The target is a single-stranded DNA-binding protein from a marine sediment metagenome, and the sequence shown may be one domain of it.

Target sequence: MPIYLNNVTIGGYLVKDPDGSPTKNGLPRAKFIVAVNNPAKKKPDYIRCVAWGERAGQIARYAEKGQGIIVVGELTTTTWPDKHGMNHTTTEIVVEKFNLVGDRPTRVKPGEASVLRPTPPITAE

The binder is a 65-residue minibinder with this starting sequence: DEDIEDLRELVRYPRFFSPSEVISFLRKFFRLAIEKRRPELLALTIKVSREIISDMLRRAAEANQ

Folding the sequences together gives this model.
């Protein structure tokens, strides 16, 4: 029986507003960075996350810089050549589910008036 | 190649997209491959379409049980 276990859970704060730009061909995508504070360290760990589809749209609309977030997902790696042909590897969490936590932002994004904390239900776990 | 990478993300994570989104993107990739004369993109799009259709048919058969 092949063994496969790939599940990551982190909690922290958004470093910046998520990048909700779709791919070249219009696949819904949101990219963001979570600062995870380990009290044993002087600096946060900065964890890259990517979300696809409907959850990407929800993150782009409702999450912003400084927002608390819990992310559950799986790790993935992507290798890309640079302009010199050297390979670079990036590691990201692919978001399976998320939860926005803590104080709500005082800023309302365009088109999101009157919505204070619409967090989608967690579908698993 | 960003077109091939987008198609690979679609097949890697189909659970994040609705069936109508998947069909819309596959039609777009077919059109792009033909218009730009990219046989490798066309072949990949055909392969991905067959995998997705096969999975949809399998799920439909299980639901009839």
């Amino acid at each position: 029986m092949p063994i496969y276990l790939n599940n990551v859970t982190i909690g922290g704060y958004l470093v910046k507003d998520p990048d909700g730009s779709p791919t070249k061909n219009g696949l819904p995508r949101a990219k963001f960075i979570v600062a995870v504070n380990n009290p044993a360290k002087k600096k946060p760990d900065y964890i890259r996350c990517v979300a696809w589809g409907e959850r990407a749209g929800q993150i782009a609309r409702y999450a912003e810089k400084g927002q608390g977030i819990i992310v559950v997902g799986e790790l993935t790696t992507t290798t890309w050549p640079d302009k010199h042909g050297m390979n670079h590897t990036t590691t990201e969490i692919v978001v399976e589910k998320f939860n926005l936590v803590g104080d709500r932002p005082t800023r309302v994004k365009p088109g999101e008036a009157s919505v204070l904390r619409p967090t989608p239900p967690i579908t698993a776990e | 190649d960003e077109d091939i990478e987008d198609l690979r993300e679609l097949v890697r994570y189909p659970r994040f997209f609705s069936p109508s989104e998947v069909i819309s993107f596959l039609r777009k990739f077919f059109r792009l491959a033909i218009e730009k004369r990219r046989p490798e993109l066309l072949a990949l799009t055909i392969k991905v379409s067959r995998e997705i259709i096969s999975d949809m048919l399998r799920r439909a058969a299980e639901a009839n049980q």

The site on the target combines a loop, Thr23 to Pro28, with a strand surface bearing Trp52, Val94, Glu74 and Glu96, bordered by the helical residues Glu54 and Arg55. All structures and outcomes here are computed from modelled complexes, and none is measured. Each candidate makes substitutions in the incumbent, the best binder so far, and is compared with it.

## Candidate 1

Asp6Gln and Lys28Ile alter both binder helices. Asp6, in the first, hydrogen-bonds to target Thr23 and Asn25, while Lys28, in the second, bonds to the backbone of that Asn25.

The candidate is predicted to bind more weakly and is set aside. Its placement is too uncertain to show new contacts. Glutamine may overreach, and isoleucine has no side-chain hydrogen-bond donor.

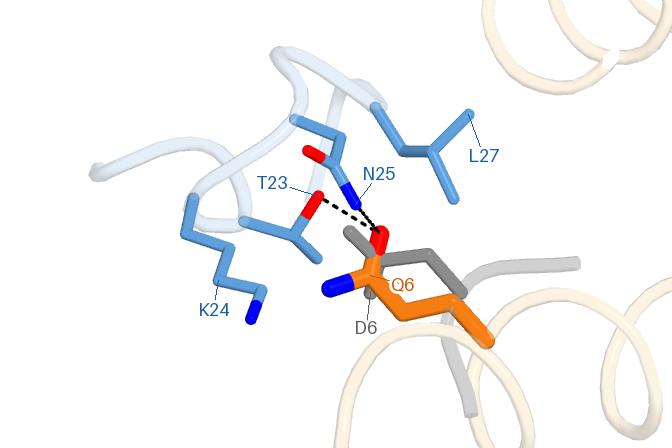
Asp6Gln beside target Thr23, Lys24, Asn25 and Leu27, with the old side chain gray, the new one orange and target residues blue. The close-ups each come from a single predicted structure, whose polar contacts are dashed; the description keeps to bonds found in a majority of the models.

## Candidate 2

Asp3Met and Leu10Met both fall in the first helix. Asp3 forms a salt bridge with target Lys24 and a hydrogen bond with target Asn25; Leu10 grazes target Leu27.

The modelled interaction gets weaker, and no reliable arrangement emerges. Methionine cannot pair with a lysine's charge, which may explain the loss, though Leu10Met could contribute.

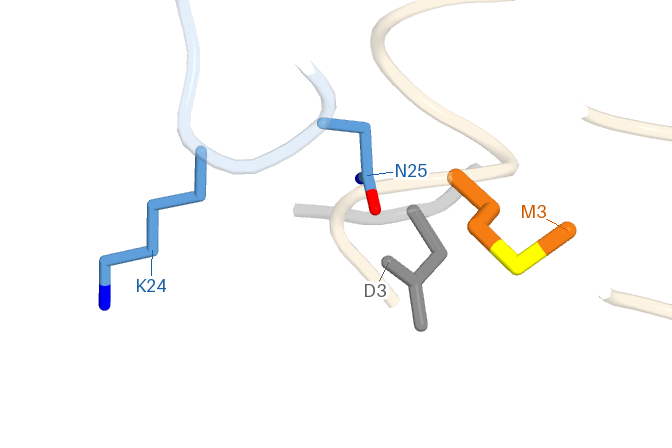
Asp3Met near target Lys24 and Asn25.

## Candidate 3

Glu9Gln and Arg15Glu change charges on the first helix. Glu9 rests against target Trp52, and Arg15 makes salt bridges to target Glu74 and Glu96.

Together they are predicted to be harmful, leaving the binder's position unresolved. A glutamate facing acidic partners would plausibly turn attraction into repulsion.

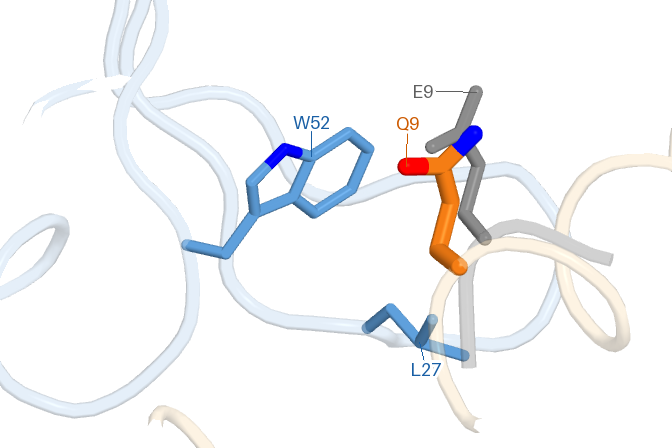
Glu9Gln with target Leu27 and Trp52.

## Candidate 4

In Glu2Gln with Leu10Ala, the residues replaced are a glutamate lying against target Lys24 and a leucine just reaching target Leu27.

Predicted binding is weaker. The model gives no dependable contacts, but losing either a negative charge near the lysine or some nonpolar bulk could be responsible.

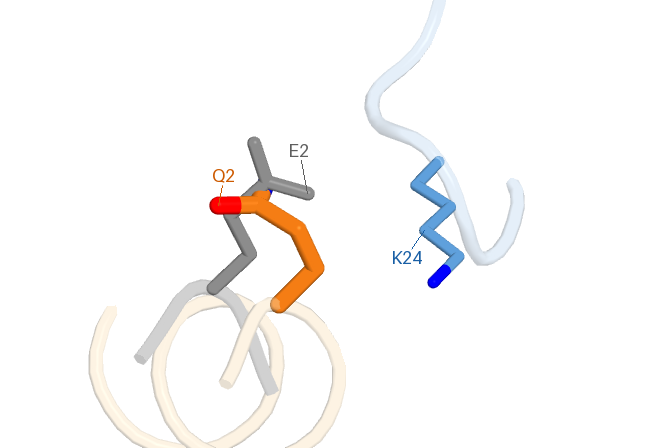
Glu2Gln next to target Lys24.

## Candidate 5

Leu10Lys revisits the position near target Leu27. It comes with Phe29Gly, which removes a second-helix ring lying against target Asn25.

This pair is predicted to be severely damaging, and the complex cannot be placed with confidence. Lysine brings charge toward a nonpolar neighbour, while glycine offers no packing surface and may loosen the helix.

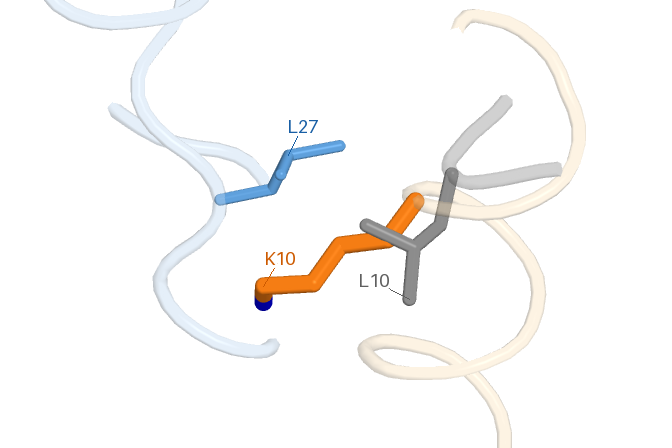
Leu10Lys beside target Leu27.

## Candidate 6

Phe17Gln and Phe25Thr exchange aromatic residues for polar ones. Phe17, in the loop between the binder's helices, nestles among target Leu27, Pro28, Trp52 and Gly53. Phe25, in the second helix, covers target Gly26 through Pro28.

The modelled interaction gets much weaker, with no trustworthy geometry. The rings probably form a shared hydrophobic patch that smaller, polar side chains cannot reproduce.

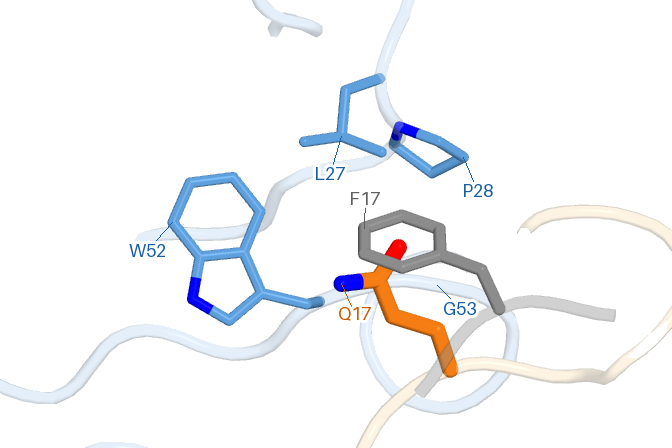
Phe17Gln among target Leu27, Pro28, Trp52 and Gly53.

## Candidate 7

Phe16Asn replaces a first-helix ring that contacts target Trp52, Arg55, Val94 and Glu96. Phe25Tyr adds a hydroxyl to the ring over the target's loop.

The binder is predicted to bind more weakly, and its docking is uncertain. Asparagine would cover less of the strand surface, although a poorly accommodated hydroxyl is also possible.

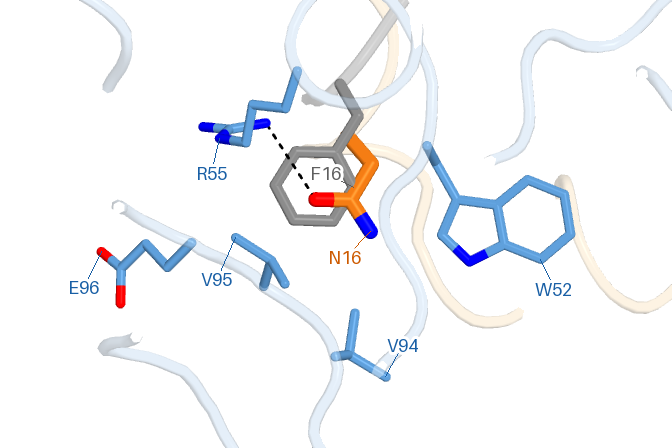
Phe16Asn with target Trp52, Arg55, Val94, Val95 and Glu96.

## Candidate 8

Glu2Asp and Arg15Lys both preserve charge. Glu2 adjoins target Lys24, and Arg15 pairs with target Glu74 and Glu96.

The combination is predicted to be harmful and yields no firm placement. Charge alone may be insufficient: aspartate has less reach than glutamate, and lysine lacks arginine's broad hydrogen-bonding group.

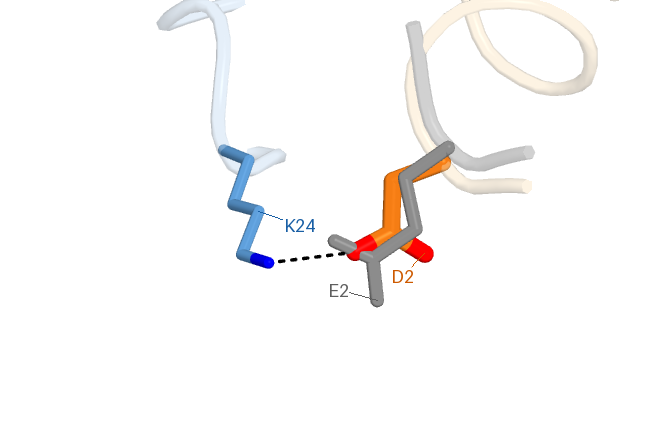
Glu2Asp near target Lys24.

## Candidate 9

Glu9Trp enlarges the residue against target Trp52, while Phe17Ser shrinks the one between that tryptophan and target Leu27 and Pro28.

Modelled binding is far weaker, with contacts left undetermined. This second large loss involving Phe17 suggests that its ring matters, but crowding by the new tryptophan cannot be excluded.

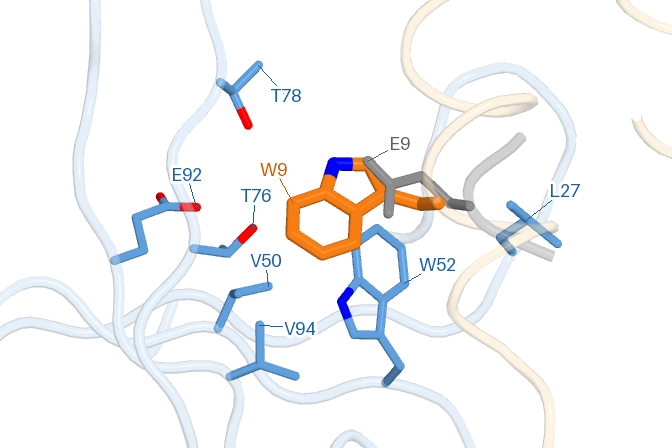
Glu9Trp and surrounding target residues, including Leu27, Trp52, Thr76 and Val94.

## Candidate 10

Glu2Leu removes the charge beside target Lys24, and Phe25Asn removes the ring across target Gly26, Leu27 and Pro28.

The substitutions are predicted to be damaging, and the model settles on no convincing complex. Each plausibly mismatches its surroundings, putting a nonpolar group by a charge or an amide on a nonpolar patch.

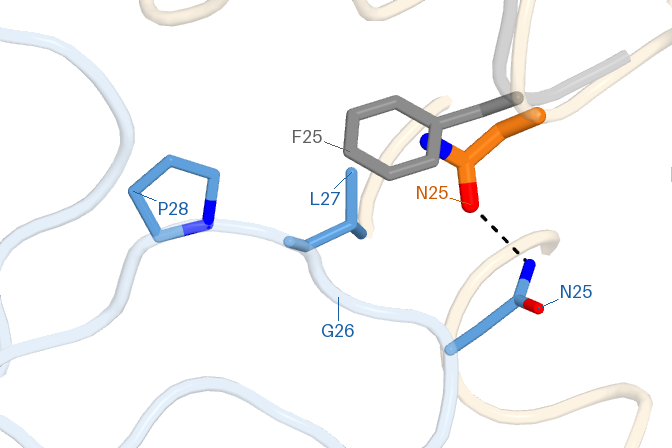
Phe25Asn over target Asn25, Gly26, Leu27 and Pro28.

## Candidate 11

Asp6Ser shortens the residue bonded to target Thr23 and Asn25. Arg15Lys again changes the partner of target Glu74 and Glu96.

The candidate is predicted to bind much more weakly and has no reliable position. Candidate 8 shares Arg15Lys but loses less, suggesting that Asp6Ser costs more than Glu2Asp. Since the glutamine variant also fares poorly, the target's loop may favor aspartate's particular length and charge.

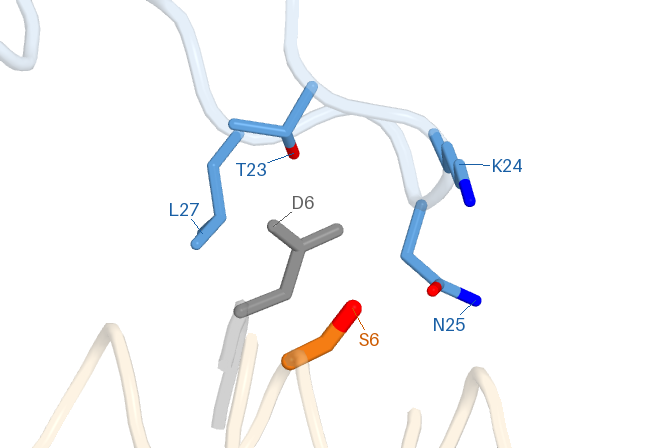
Asp6Ser with target Thr23, Lys24, Asn25 and Leu27.

## Candidate 12

Glu9Leu and Glu21Met replace acidic residues with nonpolar ones. Glu9 lies against target Trp52, and Glu21, in the second helix, only brushes target Pro28.

The modelled interaction gets stronger, and this candidate becomes the incumbent. Leu9 contacts both Trp52 and Leu27 of the target, while Met21 settles against target Pro28. These hydrophobic surfaces probably suit hydrocarbon better than carboxylates, which are costly to shield from water. The earlier glutamine and tryptophan at position 9 came with other substitutions, so they do not show that leucine is uniquely suitable.

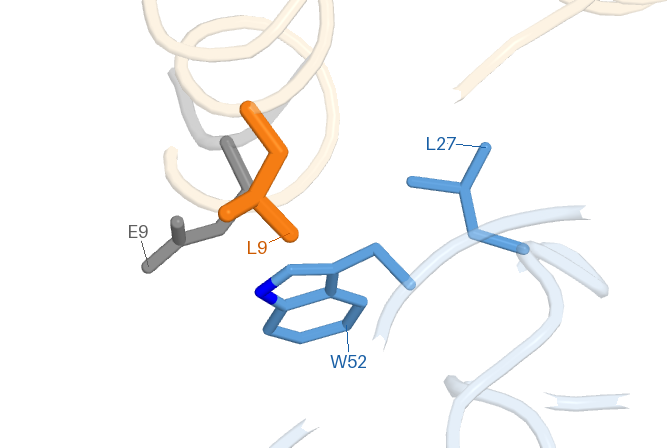
Glu9Leu beside target Leu27 and Trp52.

## Candidate 13

Val11Ser, in the first helix, and Ser24Gly, in the second, change residues with no persistent target contact.

The pair is predicted to be advantageous and is carried forward. Neither new residue makes a lasting contact either. Binder Tyr13 gains a hydrogen bond to target Glu74 but leaves target Trp52, and binder Leu9 loses target Leu27. A small repositioning may be involved, though the contacts do not clearly explain the gain.

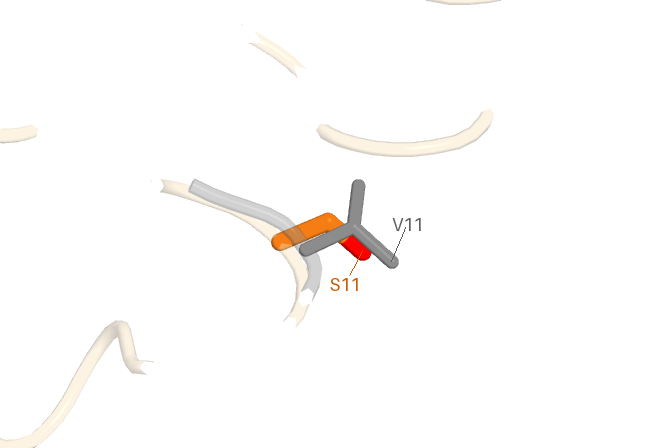
Val11Ser, with no target residue close enough to be drawn.

## Candidate 14

Ser18Tyr enlarges a binder loop residue that skims target Glu54. Phe29Thr replaces the ring against target Asn25.

Predicted binding weakens, so the incumbent stands. Tyr18 lies against target Glu54, but Thr29 makes no stable contact. Binder Leu10 and Met21 gain contact with target Leu27, and binder Phe25 shifts from target Gly26 to Asn25. Meanwhile, binder Asp3 loses its salt bridge to target Lys24, and binder Asp6 its bond to the target Asn25 backbone. The added packing apparently fails to repay a loosened polar grip on the loop.

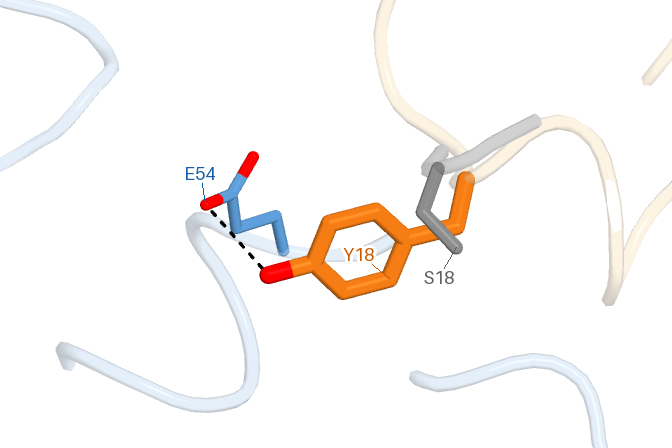
Ser18Tyr next to target Glu54.

## Candidate 15

Asp6Trp replaces the hydrogen-bonding partner of target Thr23 and Asn25. Phe16Glu replaces the ring against target Trp52, Arg55, Val94 and Glu96, at a position whose backbone also bonds to that of target Glu54.

The result is predicted to be very harmful, with no credible docking. Tryptophan may be too bulky for the loop, and glutamate would bring charge onto a largely nonpolar surface near target Glu96.

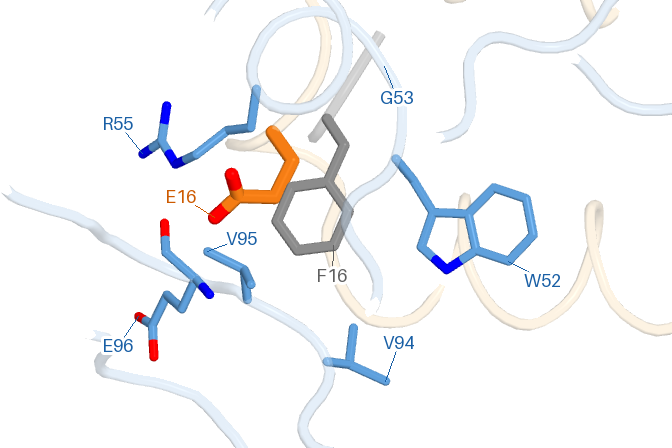
Phe16Glu among target Trp52, Gly53, Arg55, Val94, Val95 and Glu96.

## Candidate 16

Pro14Tyr changes a first-helix residue with no consistent target contact. Leu32Ile changes a second-helix residue at the fringe of target Asn25.

This candidate is predicted to bind more tightly and becomes the incumbent. Tyr14 makes no lasting contact, and Ile32 remains marginal. Binder Asp6 gains a hydrogen bond to the backbone of target Lys24, while binder Tyr13 trades its bond with target Glu74 for renewed packing against target Trp52. Removing proline may let the helix sit better, but neither substitution is tested alone.

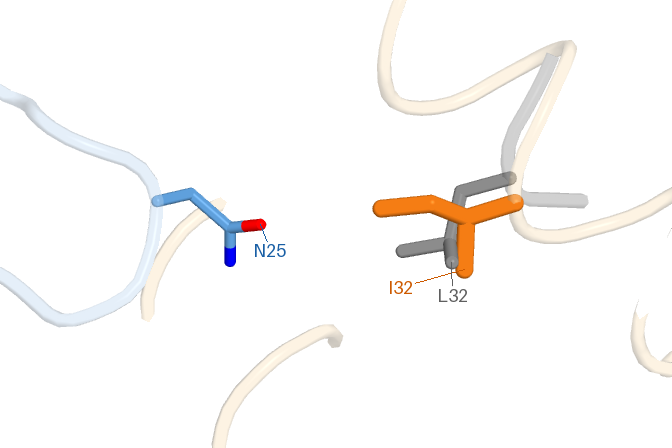
Leu32Ile near target Asn25.

## Candidate 17

Arg15Tyr and Phe16Ala alter neighbouring residues. Arg15 now forms its salt bridge with target Glu96, and Phe16 spans target Trp52, Arg55, Val94 and Glu96.

The modelled interaction gets far weaker, and the candidate is dropped. Tyr15 finds no regular partner, Ala16 reaches only target Trp52, and binder Asp6 loses its bond to the target Lys24 backbone. Losing both charge pairing and aromatic coverage probably undermines this end of the interface.

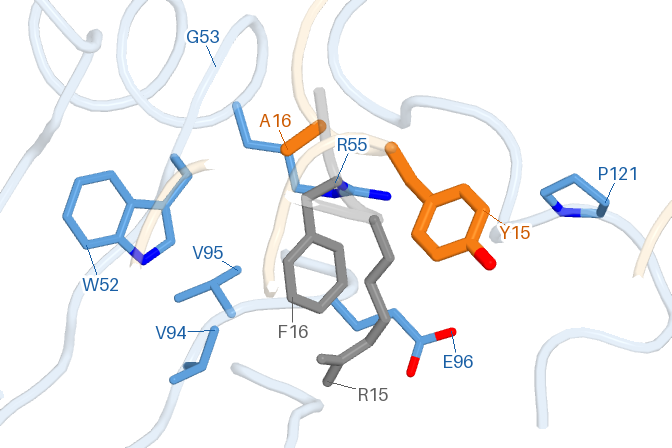
Phe16Ala and Arg15Tyr with nearby target residues, including Trp52, Arg55, Val94 and Glu96.

## What the target wants

The best design is candidate 16, which carries Glu9Leu, Val11Ser, Pro14Tyr, Glu21Met, Ser24Gly and Leu32Ile. It is predicted to bind much more tightly than the starting binder, through a confidently modelled interface.

Final sequence: DEDIEDLRLLSRYYRFFSPSMVIGFLRKFFRIAIEKRRPELLALTIKVSREIISDMLRRAAEANQ

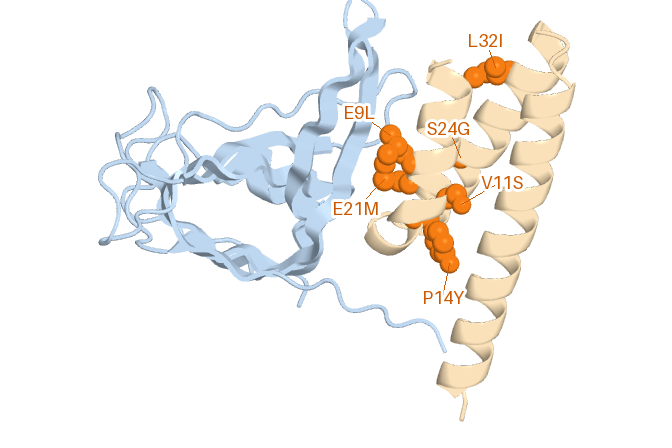
The final complex, with the target pale blue, the binder pale orange and side chains that differ from the start as orange spheres.

Because the substitutions come in pairs, preferences at single positions remain inferences. The predictions favor a hydrophobic centre, with binder Phe16, Phe17 and Phe25 covering the target from Val94 and Trp52 to Leu27 and Pro28. Around it, binder Leu9 and Tyr13 meet target Trp52, Leu10 meets target Leu27, and Met21 meets target Pro28.

At the target's loop, the models favor acidic binder residues: Glu2 and Asp3 for target Lys24, and Asp6 for target Thr23, Asn25 and the nearby backbone. Binder Lys28 and Phe29 also hold target Asn25. On the strands, they favor binder Arg15 opposite target Glu96, and the final model adds a hydrogen bond from binder Arg12 to target Thr76.

The predictions argue against making the central phenylalanines small or polar, and against altering the charge or reach of binder Glu2, Asp3, Asp6 and Arg15. They favor nonpolar residues over glutamates at the hydrophobic rim, and suggest that positions outside direct contact are also worth varying.